# Varying a nanobody against the flagellar protein FliS

The starting design was a 112-residue nanobody directed at FliS, a bacterial chaperone for flagellin. All structures and binding effects described here were computed, and none was measured.

Target sequence: MQNYTTLNNRRPNMNPYLVKDILEATQQQLVIKLYDLAIVSCKKHELRKTNNAIQALIDALNFEEENASQIATGLFKLYKYCQDQMRNSNYPIVVRILSELRESWVSVFNNN

Starting nanobody: EVQLVESGGGLVQAGGSLRLSCVASGIDFPGAILAWYRQPPGNERDWVATILDIMTFYADSVKGRFTVSRDNAKNTLYLQMNSLEPEDTATYYCWDDENSIWGQGTLVTVSS

Modelled complex:
Amino acid sequence: MQNYTTLNNRRPNMNPYLVKDILEATQQQLVIKLYDLAIVSCKKHELRKTNNAIQALIDALNFEEENASQIATGLFKLYKYCQDQMRNSNYPIVVRILSELRESWVSVFNNN
Amino acid sequence: EVQLVESGGGLVQAGGSLRLSCVASGIDFPGAILAWYRQPPGNERDWVATILDIMTFYADSVKGRFTVSRDNAKNTLYLQMNSLEPEDTATYYCWDDENSIWGQGTLVTVSS
Repeated sequence: MQNYTTLNNRRPNMNPYLVKDILEATQQQLVIKLYDLAIVSCKKHELRKTNNAIQALIDALNFEEENASQIATGLFKLYKYCQDQMRNSNYPIVVRILSELRESWVSVFNNN
Repeated sequence: EVQLVESGGGLVQAGGSLRLSCVASGIDFPGAILAWYRQPPGNERDWVATILDIMTFYADSVKGRFTVSRDNAKNTLYLQMNSLEPEDTATYYCWDDENSIWGQGTLVTVSS
């Protein structure tokens, strides 16, 4: 841990690894909340709200890691498909896909 | 040049099984999001199943009885239909999401 004169307590300097851990936890919680928002709004047939939540899921994808980039590409395709299905009023498809993806994420997060 | 051709429809008794095929040409088949829909006589077209790579999603009405699969070497999408019921009577269509293209449809009739 690097401690520096950053001891202005209003905004203490943080260990880069601690910040990464906080951001990763926040990202996981955000992802689940975005799924829940998208699913609920889709059940209410709210196109803009649903597709904005899905867009936030798209924006959260990380394509920089080689092994993760294939998974991110698959998720990107599914999220775009869901946005298109919303535009065609195919709400059950979107609810099913997002619900199963949400369950998969919850399983992964709990098995860490 | 993009073309989807369904086959394998026909008359089958309730409780029986049938496998539908959809041969695709002119698409990037391994990376495609492909789907099955069905249109019962006199009704709207209903979503049945979607596949991307190994990920599969099903409408509640067919889950557990139908299985979507793909053979990338043959550019072919399959729908294995088991425990067929008269309510499964419909024209079945395959769909390629990227090109927004339907096949011509194949009729499945399930008799009592």

Residues are numbered sequentially along each chain, without an antibody numbering scheme.

The nanobody sat against a helical face of FliS. Its CDR2 residues Leu52, Met55 and Phe57 surrounded the target's Leu78, while Ile33 (CDR1), Thr50 (CDR2) and Asp97 (CDR3) met the target's Tyr81. In the framework, Tyr37 hydrogen-bonded to the target's Gln85, Trp47 rested on its Ile93 and Arg96, and Asp60 and Lys63 formed salt bridges with its Arg96 and Glu100, respectively.

Each design was made from, and compared with, the best one so far, called the parent. All substitutions were in the nanobody.

## 1. Met55→Phe

Met55 in CDR2 touched the target's Leu78. The Met55→Phe variant was predicted to keep about the same affinity, and the parent stayed. The ring reached the target's Gly74, Leu75, Leu78 and Leu101, and the binder's Phe57 also met Leu101, but this broader contact brought no clear benefit.

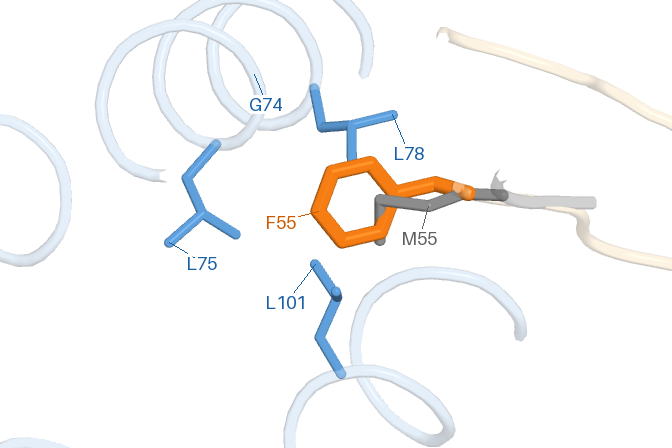
Met55→Phe beside the target's Gly74, Leu75, Leu78 and Leu101, with the old side chain gray, the new one orange and target residues blue. Dashes in these pictures mark polar contacts in a single prediction; the description keeps to bonds found in a majority of the models.

## 2. Leu52→Met

Leu52 in CDR2 lay against the target's Gly74, Lys77 and Leu78. With methionine there, the binder was expected to bind less strongly, and the substitution was dropped. No reliable pose emerged. Branched leucine may have fitted these surroundings better than a more flexible chain.

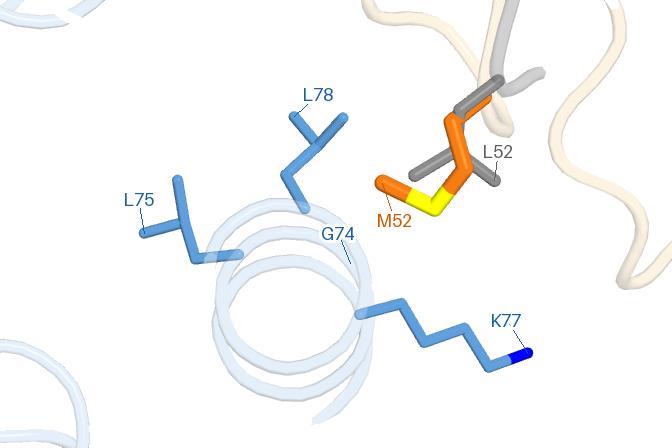
Leu52→Met with the target's Gly74, Leu75, Lys77 and Leu78.

## 3. Ile33→Leu/Thr50→Val

Ile33 touched the target's Lys77 and Tyr81, and Thr50 both leaned on that tyrosine and hydrogen-bonded to it. Given Ile33→Leu/Thr50→Val, the binder was predicted to bind better, and this design became the parent.

Leu33 contacted the target's Leu78 and Tyr81, and Val50 its Tyr81 and Ile93. Valine resembles threonine in shape but lacks the hydroxyl, and the binder's Tyr37 now supplied a hydrogen bond to Tyr81. The pair probably improved nonpolar packing while leaving the target's tyrosine a polar partner, though neither substitution was tested alone.

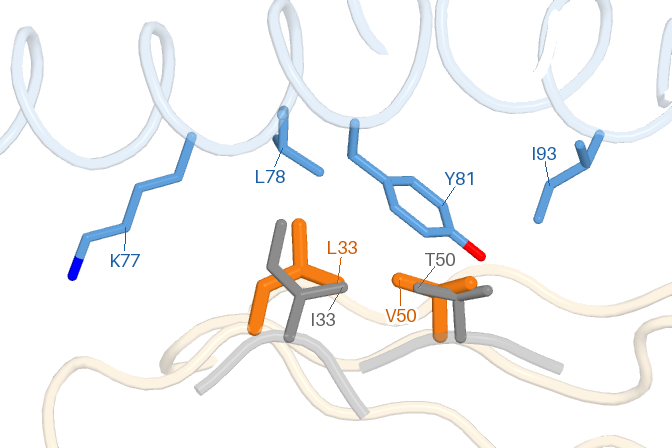
Ile33→Leu/Thr50→Val with the target's Lys77, Leu78, Tyr81 and Ile93.

## 4. Val50→Thr/Phe57→Leu

Val50 touched the target's Tyr81 and Ile93, and Phe57 spanned its Leu78, Ile97 and Glu100. The pair was computed to be strongly affinity-reducing and was discarded. The variant could not be placed with confidence. Restoring the hydroxyl and removing the ring may together have weakened two neighboring nonpolar contacts.

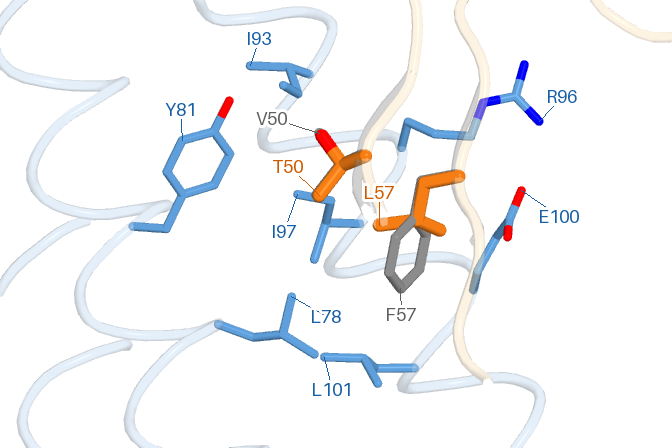
Val50→Thr/Phe57→Leu overlaid on the parent's pose, with the target's Leu78, Tyr81, Ile93 and Ile97.

## 5. Gly31→Glu/Val50→Leu/Asp97→Asn

The backbone of Gly31 in CDR1 hydrogen-bonded to the target's Lys77. Val50 and Asp97 flanked the target's Tyr81, with Asp97 near the like-charged Asp84 of FliS. With these three substitutions, the binder ranked far below the parent in predicted binding and was set aside.

Its position on the target was uncertain. Any relief of charge repulsion may have been outweighed by crowding at 50 or by the loss of glycine's backbone freedom.

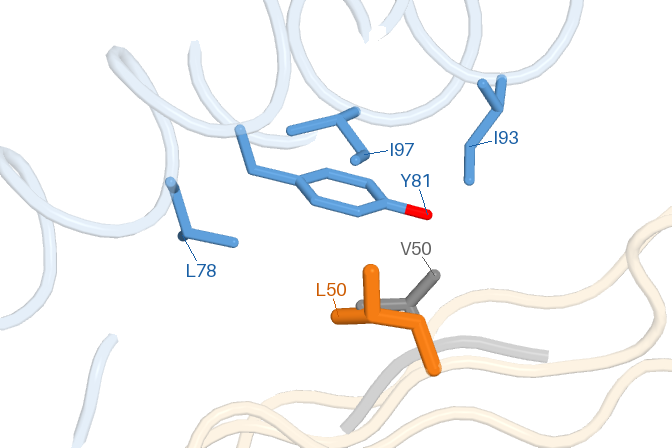
Val50→Leu with the target's Leu78, Tyr81, Ile93 and Ile97.

## 6. Phe57→Val

Phe57 covered the target's Leu78, Ile97 and Glu100. The Phe57→Val variant gained affinity in the prediction and became the parent.

Val57 touched only the target's Arg96, but the nanobody settled differently. Its Asp53 gained a hydrogen bond to the target's Gln70, and its Ile54 reached Gly74 and Leu75. In this pose CDR2 also lay along the target's N-terminal segment. The gain probably came from the new seating more than from valine's own contact.

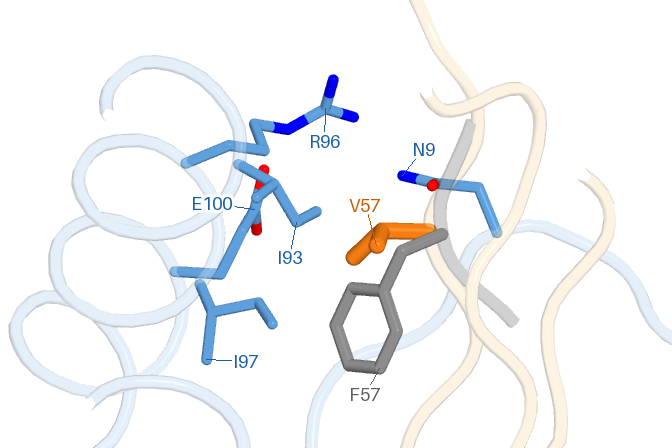
Phe57→Val with the old binder overlaid on the new pose, showing the target's Asn9, Arg96, Ile97 and Glu100.

## 7. Val50→Leu/Thr56→Ser/Asp97→Tyr

Val50 and Asp97 still flanked the target's Tyr81. Thr56 in CDR2 touched the target's Leu7 and shared a backbone hydrogen bond with its Arg10. Edited at all three sites, the binder was expected to bind far less strongly, so the parent stayed.

No dependable pose was found. Both designs carrying Leu50 had fared badly, which suggested limited room there, but both also changed Asp97.

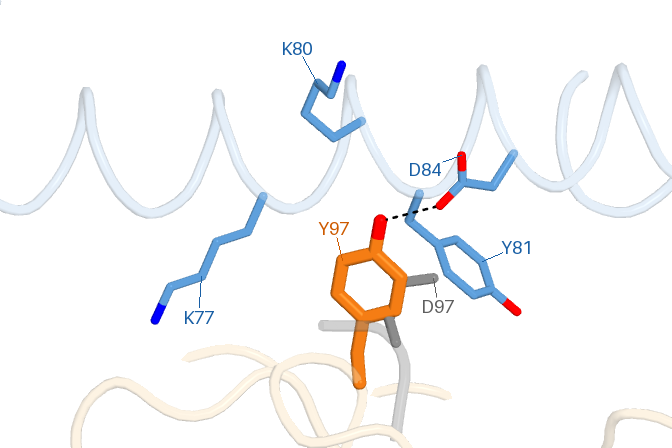
Asp97→Tyr with the target's Lys77, Lys80, Tyr81 and Asp84.

## 8. Ile51→Met/Val57→His

In CDR2, Ile51 touched the target's Leu7 and Val57 its Arg96. Given Ile51→Met/Val57→His, the binder was predicted to bind much worse and was dropped. The modelled complex was unreliable. Polar histidine may have suited the area near the target's Ile97 poorly, but its effect could not be separated from methionine's.

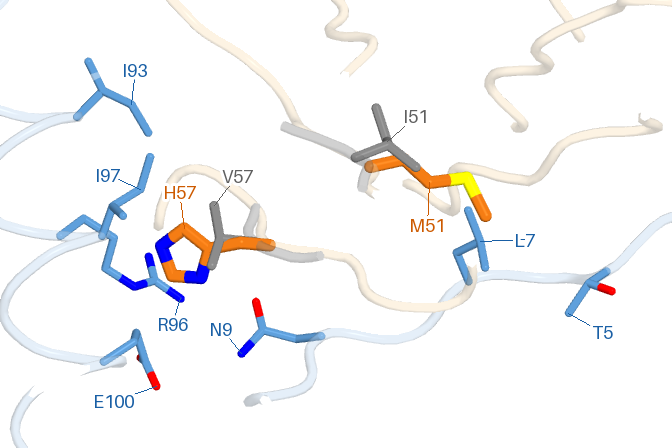
Ile51→Met/Val57→His overlaid on the parent's pose, with the target's Leu7, Asn9, Arg96 and Ile97.

## 9. Met55→Phe

In the current parent, Met55 reached the target's Leu78, Ile97, Glu100 and Leu101. This time Met55→Phe was computed to be affinity-reducing, and it was not kept.

The ring touched the same residues, but the nanobody moved. Val57 gained the target's Ile97, while Asp53 lost its bond to Gln70 and Ile54 left Gly74 and Leu75. Fitting the rigid ring apparently cost the contacts gained in design 6.

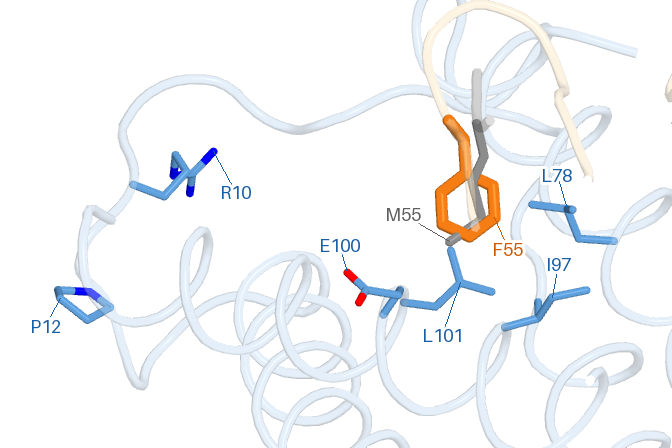
Met55→Phe with the target's Leu78, Ile97, Glu100 and Leu101.

## 10. Leu33→Tyr/Asp53→Thr/Thr56→Glu

Leu33 nestled against the target's Lys77, Leu78 and Tyr81. Asp53 hydrogen-bonded to the target's Gln70, both Asp53 and Thr56 made backbone bonds to its Arg10, and Thr56 touched its Leu7. With all three replaced, predicted binding fell far below the parent's, and the design was discarded.

No convincing pose remained. Extra bulk at 33, the lost carboxylate at 53 or the new charge at 56 could each have contributed.

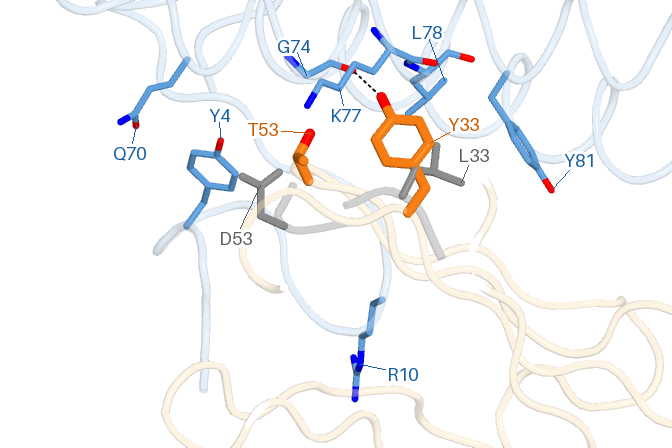
Leu33→Tyr and Asp53→Thr with the target's Arg10, Gln70, Lys77, Leu78 and Tyr81.

## 11. Leu33→Trp/Trp95→Tyr

Leu33 met the target's Lys77, Leu78 and Tyr81, whereas Trp95 in CDR3 only grazed Tyr81. The Leu33→Trp/Trp95→Tyr variant was predicted to lose much of its affinity, and the parent stayed. It had no trustworthy pose. Tryptophan may have overfilled leucine's space, although the change at 95 could also have mattered.

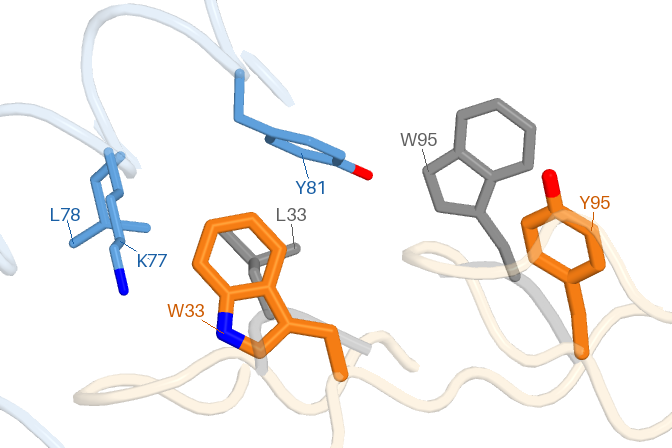
Leu33→Trp/Trp95→Tyr with the target's Lys77, Leu78 and Tyr81.

## 12. Pro30→Ser

Pro30 in CDR1 had no consistent contact with the target. With serine there, the binder was expected to bind about as strongly, and the parent was retained. Serine made no lasting contact either, which probably explained the tolerance.

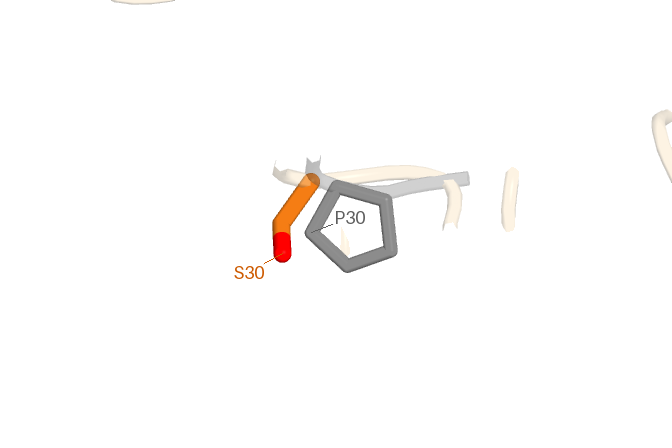
Pro30→Ser, with no target residue near enough to be drawn.

## 13. Ile54→Gln/Tyr58→Leu

In CDR2, Ile54 touched the target's Pro12, Gly74, Leu75 and Leu78. Tyr58 rested on the target's Asn8 and Asn9, hydrogen-bonded to the backbone of its Leu7, and bonded through its own backbone to Asn9 and Arg96. Given both substitutions, the binder was predicted to bind far worse and was set aside.

Its placement was uncertain. The pair put an amide in a nonpolar site and removed a bonding hydroxyl, and either could have been costly.

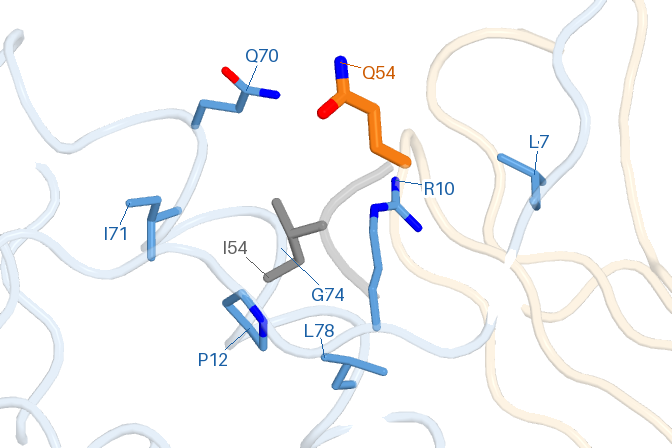
Ile54→Gln overlaid on the parent's pose, with the target's Pro12, Gly74 and Leu78.

## 14. Asp53→Gln

Asp53 hydrogen-bonded to the target's Gln70 and, through its backbone, to Arg10. Asp53→Gln was computed to be strongly affinity-reducing and was dropped.

Gln53 merely brushed Gln70, and the nanobody changed position. Val57 gained the target's Ile97 and Glu100, but Tyr37 lost its bond to Gln85 and Leu52 left Lys77. The short carboxylate seemed to anchor the loop in a way the longer amide could not.

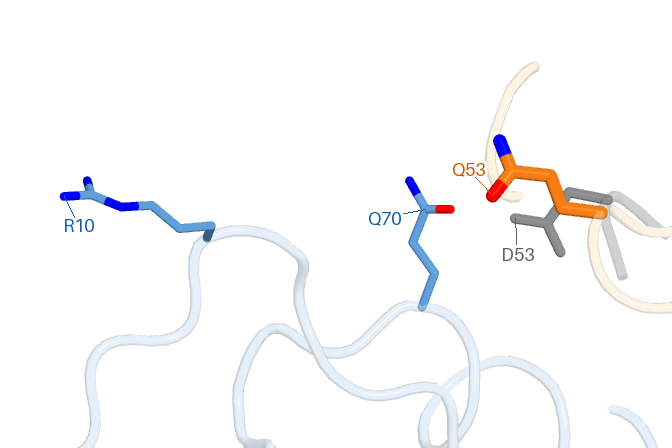
Asp53→Gln with the target's Arg10 and Gln70.

## 15. Leu33→Ala/Val57→Tyr

Leu33 touched the target's Lys77, Leu78 and Tyr81, and Val57 its Arg96. With Leu33→Ala/Val57→Tyr, the binder ranked far below the parent in predicted binding and was not kept.

No reliable pose was obtained. Alanine may have left a gap beside the target's Tyr81. Earlier parents had accommodated a ring at 57, though tyrosine's added hydroxyl might have been unwelcome.

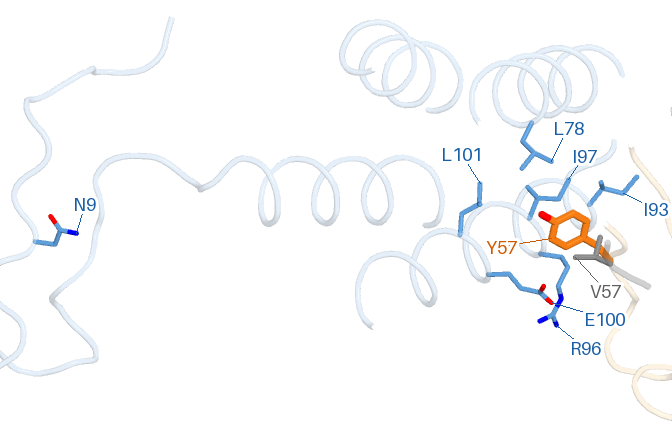
Val57→Tyr with the target's Leu78, Arg96, Ile97, Glu100 and Leu101.

## 16. Ile54→Arg

Ile54 lay among the target's Pro12, Gly74, Leu75 and Leu78. The Ile54→Arg variant suffered a large predicted loss of affinity, and the parent stayed.

Arginine found no stable contact. The binder moved, bringing Val57 to the target's Glu100 but breaking the bonds from Tyr37 to Gln85 and from Asp53 to Gln70. A long, charged side chain probably could not occupy this nonpolar site.

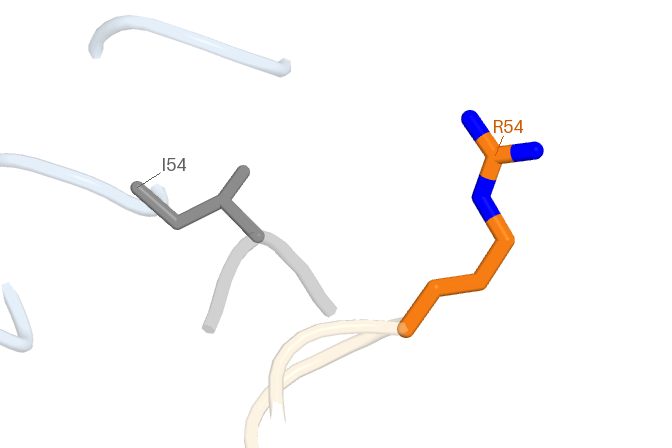
Ile54→Arg with the old binder overlaid on the new pose and no target residue near enough to be drawn.

## 17. Leu52→Met/Met55→Phe/Val57→Phe

Leu52 touched the target's Gly74, Lys77 and Leu78, Met55 its Leu78, Ile97, Glu100 and Leu101, and Val57 its Arg96. Edited at these three CDR2 sites, the binder was expected to bind more strongly, and it became the parent.

Met52 kept leucine's contacts. Phe55 met the target's Leu75, Leu78 and Leu101, and Phe57 covered Leu78, Ile97, Glu100 and Leu101. As the nanobody resettled, Lys63 regained its salt bridge to the target's Glu100, while Tyr37 lost Gln85, Val50 lost Ile93 and Ile54 lost Gly74.

Neither Met52 nor Phe55 had helped alone in earlier parents, and Phe57 undid an earlier improvement. The three probably worked as a unit around the target's Leu78, and none could be credited individually.

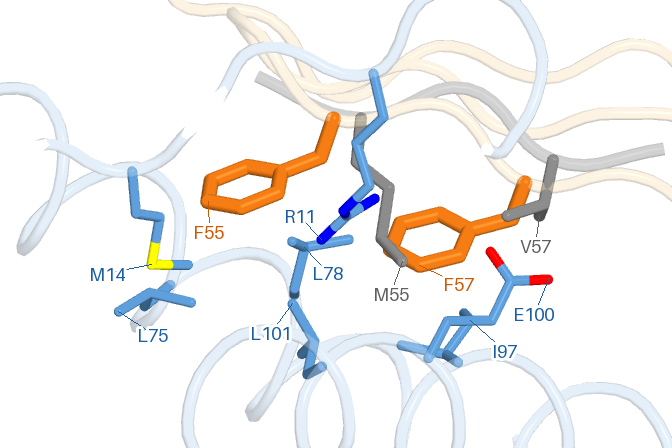
Met55→Phe and Val57→Phe with the target's Leu75, Leu78, Ile97, Glu100 and Leu101.

## 18. Phe55→His

Phe55 rested against the target's Leu75, Leu78 and Leu101. Given histidine there, the binder was predicted to bind worse, and the parent was retained. His55 kept Leu78 and Leu101 but lost Leu75, and the binder's Asp53 lost its bond to the target's Gln70. The smaller, more polar ring probably matched the three leucines less well.

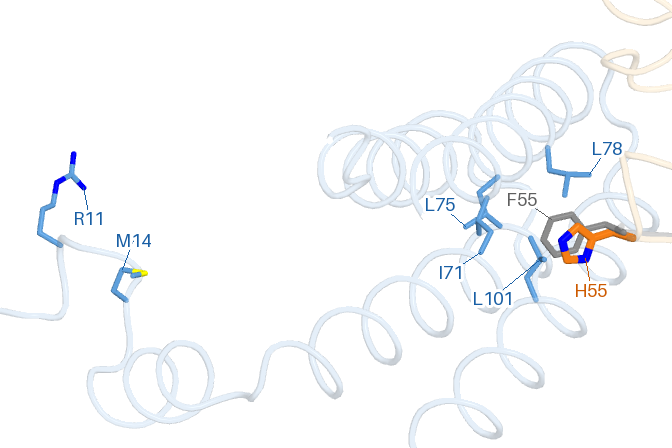
Phe55→His with the target's Leu75, Leu78 and Leu101.

## The resulting nanobody

Design 17 was the best overall, with a confidently modelled interface and predicted binding far better than the start's. It carried Ile33→Leu/Thr50→Val/Leu52→Met/Met55→Phe, with position 57 back at its original phenylalanine.

Final nanobody: EVQLVESGGGLVQAGGSLRLSCVASGIDFPGALLAWYRQPPGNERDWVAVIMDIFTFYADSVKGRFTVSRDNAKNTLYLQMNSLEPEDTATYYCWDDENSIWGQGTLVTVSS

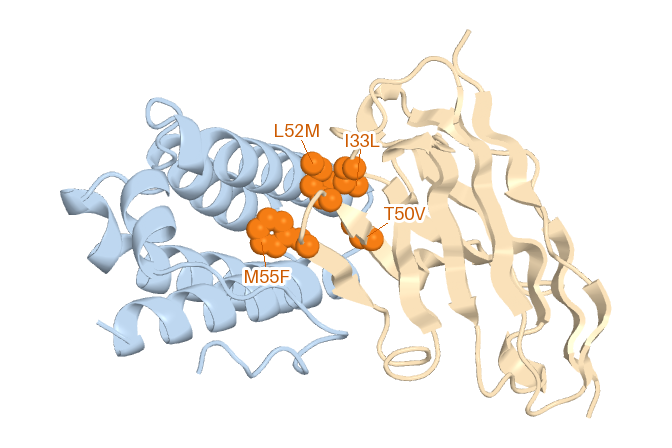
The whole final complex, with the target pale blue, the binder pale orange and side chains that differ from the start as orange spheres.

## What FliS wants from a binder

The predictions favored nonpolar coverage of the target's Leu78 and neighboring Leu75, Ile97 and Leu101, best supplied by the binder's Met52, Phe55 and Phe57 together. Around the target's Tyr81, they favored modest aliphatic side chains, Leu33 and Val50, with a hydrogen bond from Tyr37.

Framework Trp47 against the target's Ile93 and Arg96 extended this core. Polar contacts bordered it: the binder's Asp53 with Gln70, its Gly31 backbone with Lys77, its Asp60 with Arg96 and its Lys63 with Glu100. Of these, only Asp53 was tested alone, and the predictions favored keeping it.

Single substitutions argued against glutamine at 53, arginine at 54 and histidine at 55. Aromatic residues or alanine at 33, leucine at 50 and neutral replacements for Asp97 were disfavored less certainly, because they appeared only in combinations. The predictions also favored judging CDR2 as a whole, since one substitution could reseat the nanobody and change what suited the positions beside it.